User: The target is a plasmid stabilization protein from Campylobacterales.

Target sequence: MLYKLIVQKKVMKFINKRTPKDKQNIDTKLKLLKSNPYPNNSLDIKKLTHSPFYRPRINNYRFIYEIIDEELVILMVDGDNRGDVY

Starting minibinder sequence: MEDLLWRILSVANRALIRFIKNLKRAIELRDEFNEKFDEFKRRFARAPEGGKAAVLNELIDYYEGELTRLGIPKSAYERDFEEIRRAQ

Folding the sequences together gives this model.
């Protein structure tokens, strides 16, 4: 089953500022999310505690999305380049 | 308490996605809600512990006002927001 990925404007802007190599890797990983947005062994995905949001780690980038199953939608609401500092 | 902040965003987003089907309008509204969320996330992070609930309630008030103005049925969000208010 394939989910529709909706990327908020600020996240799209963030992605568009990455190198072509990173954009391609992000694109590949986002296609994996569309097939299975729940935690699995293909992506490093953590569920935010006591919330409906998930945080996949793609390279050094962290994105945040929620799954709206009744609409078959993944809504990506945040992304930043602040990987683990420690 | 930070989990409640994200649950507020989820309730608002789900209401928009269910009821606003015009593509251009939906994109604009989701972006507006996301910008407001970011503003409130910063305020929440800076608020003292005793003030965090007020920040959450103000965000709920903002989204309820917008969802009502948009004509989205109260049944799509009212109970969920009420549960969040009580959880504080």
């Amino acid at each position: 089953m394939l989910y529709k990925l909706i990327v908020q404007k600020k996240v799209m802007k963030f992605i568009n500022k990455r190198t072509p190599k990173d954009k391609q890797n992000i694109d590949t990983k986002l296609k994996l999310l569309k097939s299975n947005p729940y935690p699995n062994n293909s992506l490093d995905i953590k569920k935010l505690t006591h919330s409906p949001f998930y945080r996949p780690r793609i390279n050094n980038y962290r994105f945040i999305y929620e799954i709206i199953d009744e609409e078959l939608v993944i809504l990506m609401v945040d992304g930043d380049n602040r990987g683990d500092v420690y | 308490m930070e989990d409640l902040l994200w649950r507020i965003l989820s309730v608002a987003n789900r209401a928009l996605i269910r009821f606003i089907k015009n593509l251009k309008r939906a994109i604009e509204l989701r972006d507006e809600f996301n910008e407001k969320f970011d503003e409130f996330k910063r305020r929440f992070a800076r608020a003292p512990e005793g003030g965090k609930a007020a920040v959450l309630n103000e965000l709920i008030d903002y989204y309820e006002g917008e969802l009502t103005r948009l004509g989205i049925p109260k049944s799509a969000y009212e109970r969920d927001f009420e549960e969040i208010r009580r959880a504080q």

Reply: All structures and binding outcomes here are computed predictions, not measurements.

User: In the binder's first helix, Ile17 rests against target Ile68 and Glu71, while Arg18 only grazes Glu71. Does p.Ile17Lys + p.Arg18Lys compromise recognition of the target?

Reply: Yes, predicted recognition is severely compromised, and no reliable bound arrangement emerges. Putting a charge where isoleucine covers a hydrophobic target residue may be responsible, though the edits are not separated. The starting design remains the template, the best design so far, on which each variant is built.

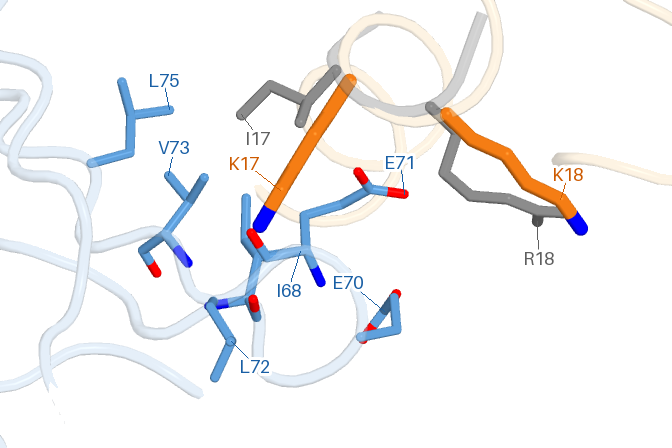
The p.Ile17Lys + p.Arg18Lys variant is laid onto the template's pose, with old side chains gray, new ones orange and target residues, including Ile68 and Glu71, blue. Here and below, any dashes link polar atoms that lie close in one sampled model; the text follows the consensus of the predictions, so the two can differ.

User: Binder Trp6, also in the first helix, lies against target Phe53 and Ile64. For binding, is p.Trp6Met an upgrade or a downgrade?

Reply: A large predicted downgrade, with no dependable placement on the target. Methionine is hydrophobic too, but its thin, flexible chain probably cannot cover this patch as a broad aromatic ring does.

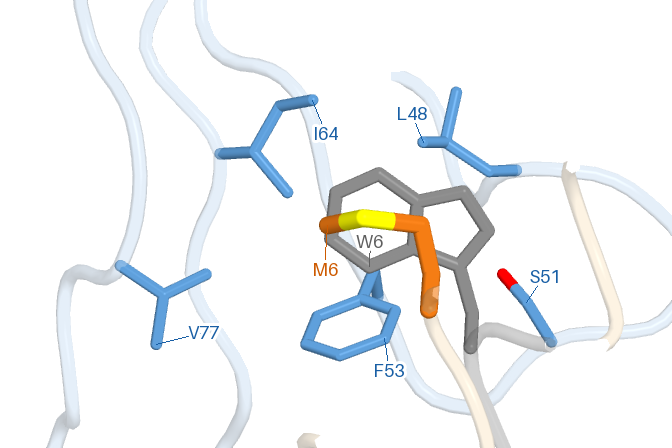
The p.Trp6Met edit is shown with target Phe53, Ile64 and Val77.

User: Binder Asp3 contacts target His50, and binder Arg7 brushes the target loop from His50 to Pro52. Is p.Asp3Phe + p.Arg7Tyr an upgrade over the template?

Reply: No, it is a steep downgrade in predicted binding. The variant has no trustworthy pose from which to read contacts. Two bulky rings may fit poorly beside this largely polar loop.

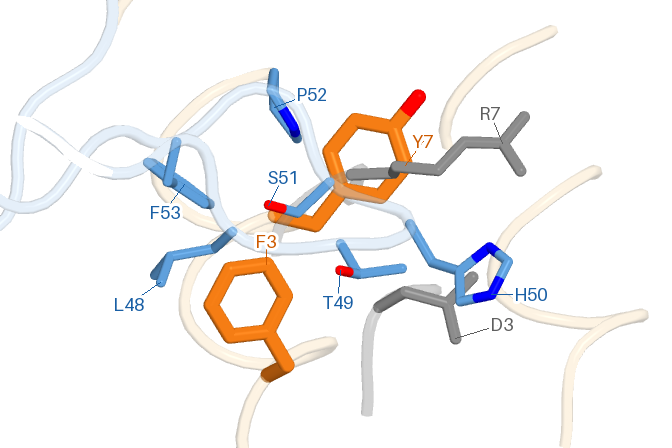
The p.Asp3Phe + p.Arg7Tyr edits appear with target His50, Ser51 and Pro52.

User: Ile27, in the binder's second helix, makes no consistent target contact. Tell me plainly whether p.Ile27Arg helps or harms binding.

Reply: It is predicted to help, and this variant becomes the template. Arg27 also lacks a lasting contact, but binder Arg30 gains a backbone hydrogen bond with target Gln8. Any benefit seems indirect, since contacts at the edited position do not explain it.

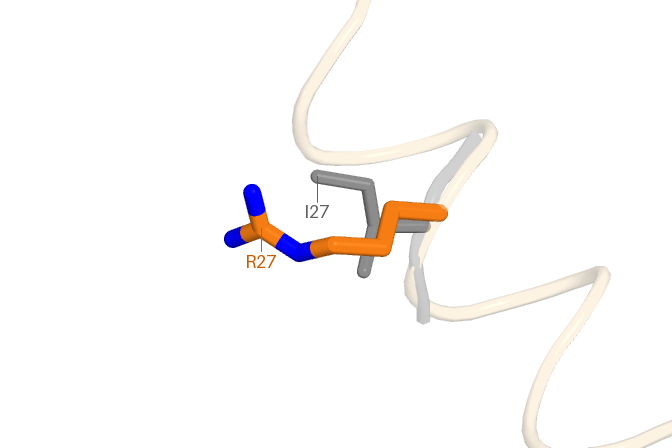
The p.Ile27Arg edit is shown with no target residue close enough to draw.

User: Further along that helix, Asn34 touches target Gln8 and hydrogen-bonds to the backbone of target Val77. Does p.Asn34Thr compromise recognition?

Reply: Yes, modelled recognition suffers. Thr34 bonds to Gln8 and touches target Lys10, but misses Val77. Binder Trp6 gains contact with target Asp78, while binder Leu9 leaves target Phe53, and the backbone bonds linking binder Arg30 and Asp31 to target Gln8 and Lys9 disappear. Short, branched threonine may shift how the helix sits.

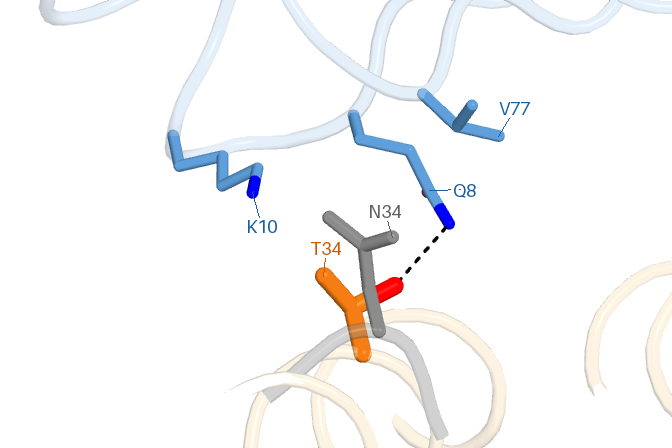
The p.Asn34Thr edit appears with target Gln8, Lys10 and Val77.

User: Binder Asp31 leans on target Lys9 and hydrogen-bonds to its backbone. Is p.Asp31Ser an upgrade or a downgrade?

Reply: Neither; predicted binding moves sideways, and the template keeps Asp31. Serine only skims target Gln8 and Lys9, suggesting that aspartate's contacts bring little net benefit here.

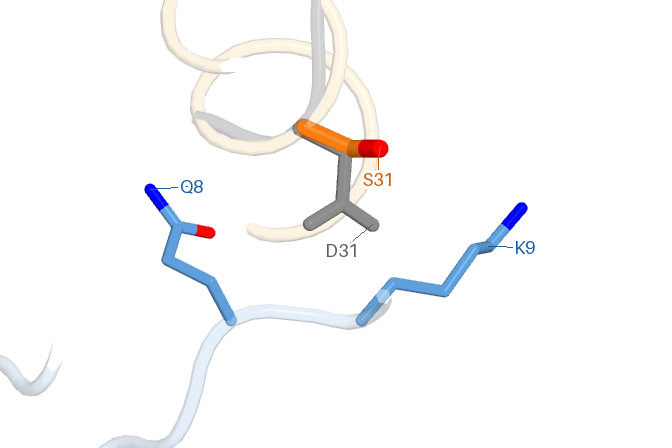
The p.Asp31Ser edit is drawn beside target Gln8 and Lys9.

User: In the current template, binder Arg7 rests on target Ser51. Is p.Arg7Tyr alone an upgrade?

Reply: No, it is a predicted downgrade. Tyr7 loses that contact and merely grazes target Pro52, perhaps because a rigid ring follows the loop less easily than arginine. The earlier pairing with p.Asp3Phe fares worse still, hinting that Phe3 adds harm, although the templates differ.

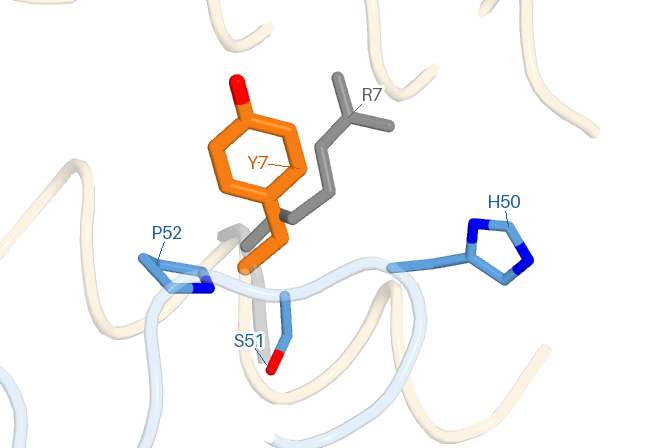
The p.Arg7Tyr edit is shown with target His50, Ser51 and Pro52.

User: Binder Ser10 sits against target Pro52 and Phe53 and hydrogen-bonds to Glu66. Binder Arg14 forms salt bridges with target Glu66 and Glu70, bonds to the Ile67 backbone and touches Ile68. Tell me plainly whether p.Ser10Val + p.Arg14Tyr helps or harms.

Reply: It greatly harms predicted binding, leaving no credible docked arrangement. Valine lacks serine's hydroxyl and tyrosine lacks arginine's charge, so together they probably dismantle the polar network at this acidic patch.

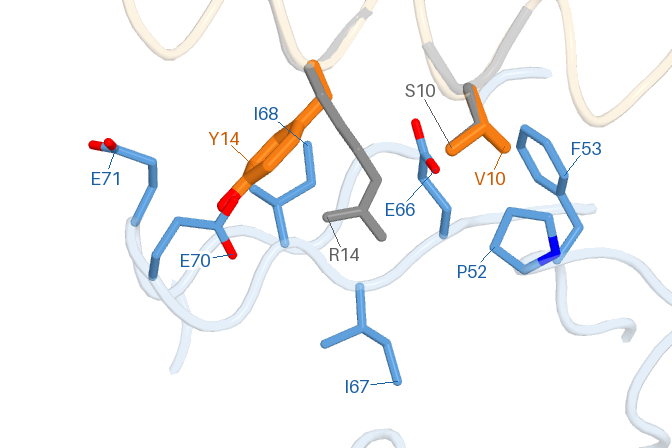
The p.Ser10Val + p.Arg14Tyr variant is laid onto the template's pose near target Phe53, Glu66 and Glu70.

User: Binder Asn13, in the first helix, lies against target Leu75. Does p.Asn13Ile compromise recognition?

Reply: Yes, drastically in the prediction, and the binder cannot be placed with confidence. Asparagine can hydrogen-bond to target Glu66, as it does in the starting design. A branched, nonpolar replacement may crowd that charged group while offering it no partner.

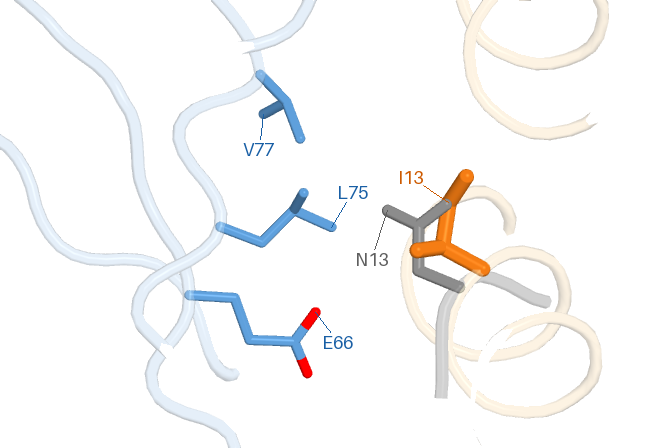
The p.Asn13Ile edit appears with target Glu66, Leu75 and Val77.

User: Gly51, in the binder's third helix, has no stable target contact. Is p.Gly51Glu an upgrade or a downgrade?

Reply: Neither; computed binding is about the same, so the template stays. Glutamate does not engage the target either, which likely explains the indifference.

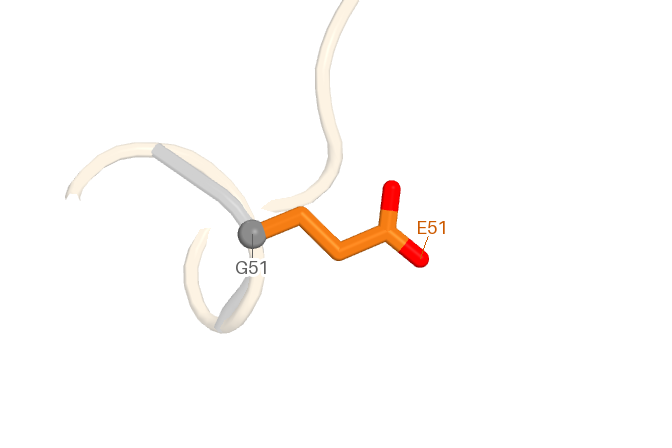
The p.Gly51Glu edit is shown with no target residue within drawing range.

User: Binder Arg30 touches target Ile6 and shares a backbone hydrogen bond with target Gln8. Is p.Arg30Leu an upgrade over the template?

Reply: Yes, it is a predicted upgrade and joins Arg27 in the template. Leu30 keeps the backbone bond and settles against target Leu75. Binder Arg27 now reaches Ile6, binder Ile17 adds target Val73, and binder Asn34 bonds to Gln8. Leucine plausibly suits the hydrophobic face of these strands and lets its neighbours fit more closely.

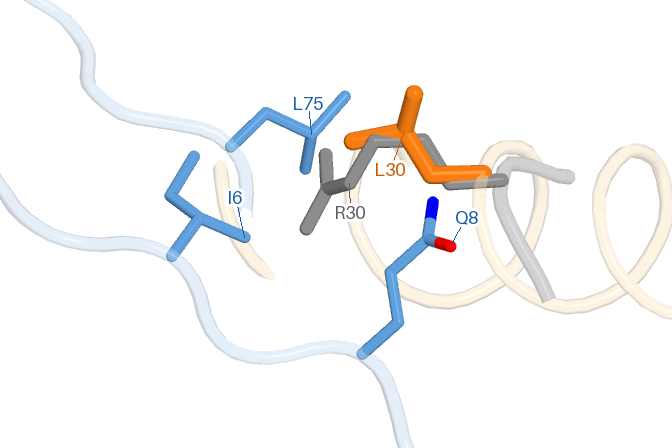
The p.Arg30Leu edit is drawn with target Ile6, Gln8 and Leu75.

User: Binder Ser10 and Asn13 now both hydrogen-bond to target Glu66, with Ser10 against target Pro52 and Phe53, and Asn13 against Leu75. Plainly, does p.Ser10Ile + p.Asn13Met help or harm?

Reply: It is expected to harm binding badly, and no convincing complex emerges. Neither new side chain can donate a hydrogen bond to Glu66, and both are larger. This fits the earlier nonpolar replacements at these positions, though lost bonds and crowding cannot be told apart.

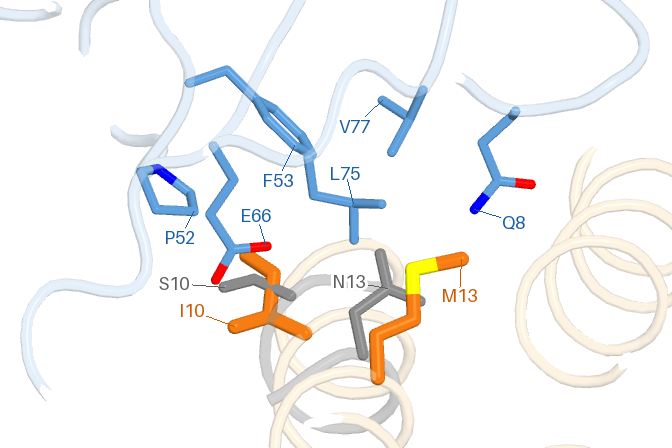
The p.Ser10Ile + p.Asn13Met edits appear with target Pro52, Phe53, Glu66 and Leu75.

User: Binder Ala12, in the first helix, has no persistent target contact. Binder Asn34 touches target Gln8 and Lys10, bonding to Gln8 and the Val77 backbone. Does p.Ala12Gly + p.Asn34Leu compromise recognition?

Reply: No, predicted recognition improves, and both edits enter the template. Leu34 nestles against Gln8, Lys10 and Val77, binder Asp31 gains a hydrogen bond to Gln8, and Gly12 stays unengaged. Nonpolar packing may outweigh asparagine's lost bonds, with leucine reaching Val77 where threonine does not. Still, neither edit can be credited alone.

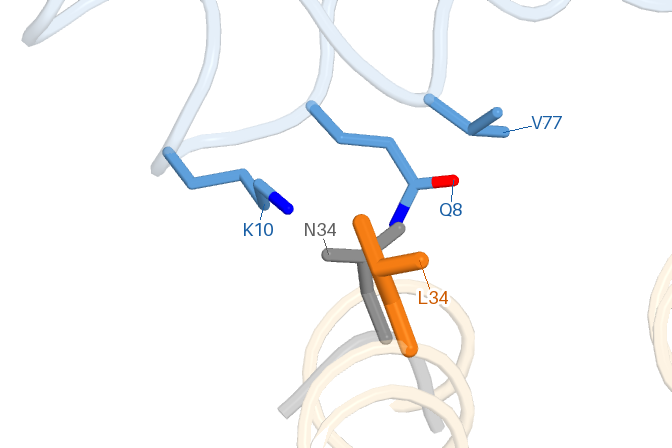
The p.Asn34Leu edit is shown with target Gln8, Lys10 and Val77.

User: Binder Leu9, in the first helix, contacts target Phe53, while Leu23, in the second, skims target Lys4 and Ile6. Is p.Leu9Val + p.Leu23Ala an upgrade or a downgrade?

Reply: A major predicted downgrade. Val9 still meets Phe53, and Ala23 loses only marginal contacts, so the interface does not explain the size of the drop. Shrinking both leucines might weaken the binder's own helical packing.

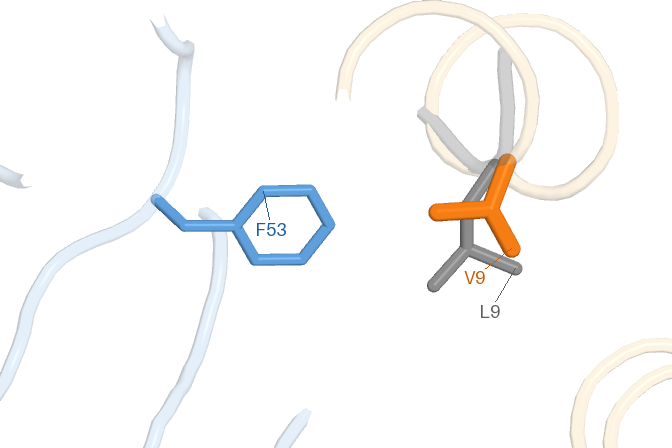
The p.Leu9Val edit is drawn beside target Phe53.

User: Binder Leu30 touches target Leu75 and has a backbone bond with Gln8, while binder Leu34 meets target Gln8, Lys10 and Val77. Is p.Leu30Arg + p.Leu34Asn an upgrade over the template?

Reply: No, restoring these starting residues is a large predicted downgrade. Arg30 touches only target Ile6, Asn34 only Gln8, and binder Asp31 loses its bond to Gln8. Added contacts from binder Leu9 to Val77 and binder Asp38 to Lys10 do not compensate. Since Gly12 is retained, this supports the value of the leucines as a pair, probably through hydrophobic packing.

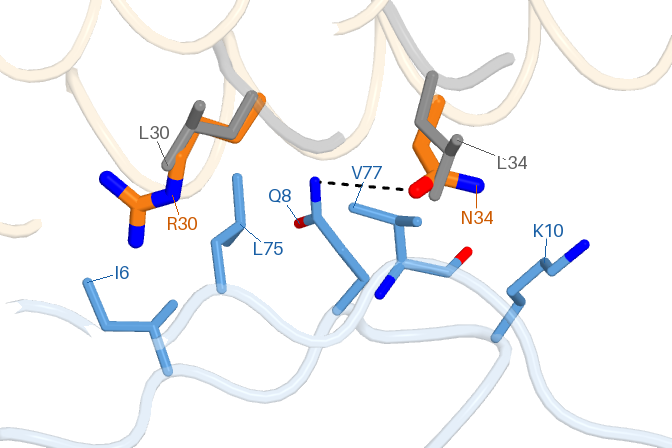
The p.Leu30Arg + p.Leu34Asn edits appear with target Ile6, Gln8, Lys10, Leu75 and Val77.

User: Lys21, in a binder loop, forms a salt bridge with target Glu71. Binder Asp31 touches target Lys9 and bonds to its backbone and to Gln8. Tell me plainly whether p.Lys21Asn + p.Asp31Leu helps or harms.

Reply: It harms modelled binding, so the template stands. Asn21 loses the salt bridge, and Leu31 touches Lys9 without either hydrogen bond. The tolerance of serine at position 31 casts suspicion on the lost bridge, but that comes from an earlier template, and leucine may carry its own cost.

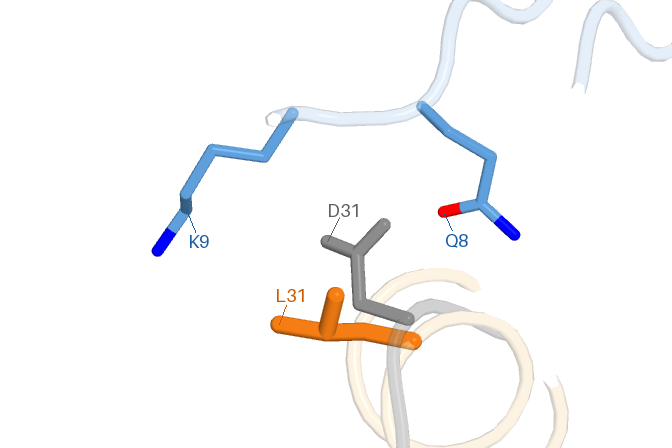
The p.Asp31Leu edit is shown with target Gln8 and Lys9.

User: Which design is best overall?

Reply: The one carrying p.Ala12Gly + p.Ile27Arg + p.Arg30Leu + p.Asn34Leu. Its predicted binding is far better than the starting design's, and its interface is modelled with confidence.

Final sequence: MEDLLWRILSVGNRALIRFIKNLKRARELLDEFLEKFDEFKRRFARAPEGGKAAVLNELIDYYEGELTRLGIPKSAYERDFEEIRRAQ

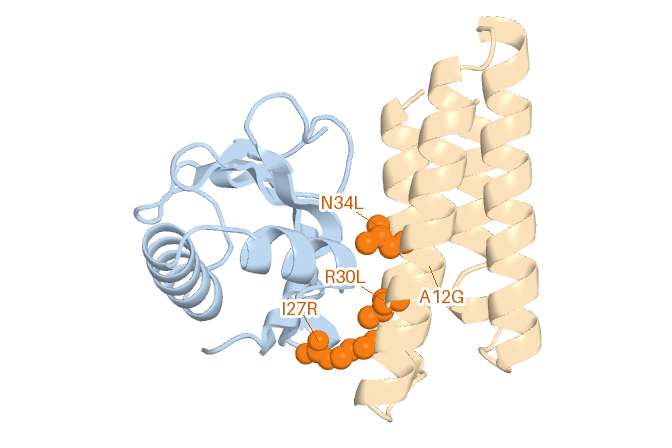
The whole final complex shows the target in pale blue, the binder in pale orange and side chains that differ from the start as orange spheres.

User: What does this target want from a binder?

Reply: On the binder's first helix, the predictions favor hydrophobic contacts flanking a polar centre. Large, aromatic Trp6 covers target Phe53 and Ile64, with Leu9 joining it at Phe53, and Ile17 covers target Ile68 and Val73. Between them, the compact hydrogen-bond donors Ser10 and Asn13 meet target Glu66, while positive Arg14 pairs with Glu66 and Glu70.

On the second helix, they favor arginine at position 27 and leucines at 30 and 34, against target Ile6, Leu75 and Val77 respectively. Binder Lys21 and Asp38 add salt bridges to target Glu71 and Lys10, though neither is tested alone.

The predictions tolerate serine at binder position 31 and glutamate at 51. They disfavor methionine at 6, tyrosine at 7, threonine at 34 and nonpolar replacements around target Glu66. Paired edits also caution against putting a charge at binder position 17 or trimming Leu9 and Leu23.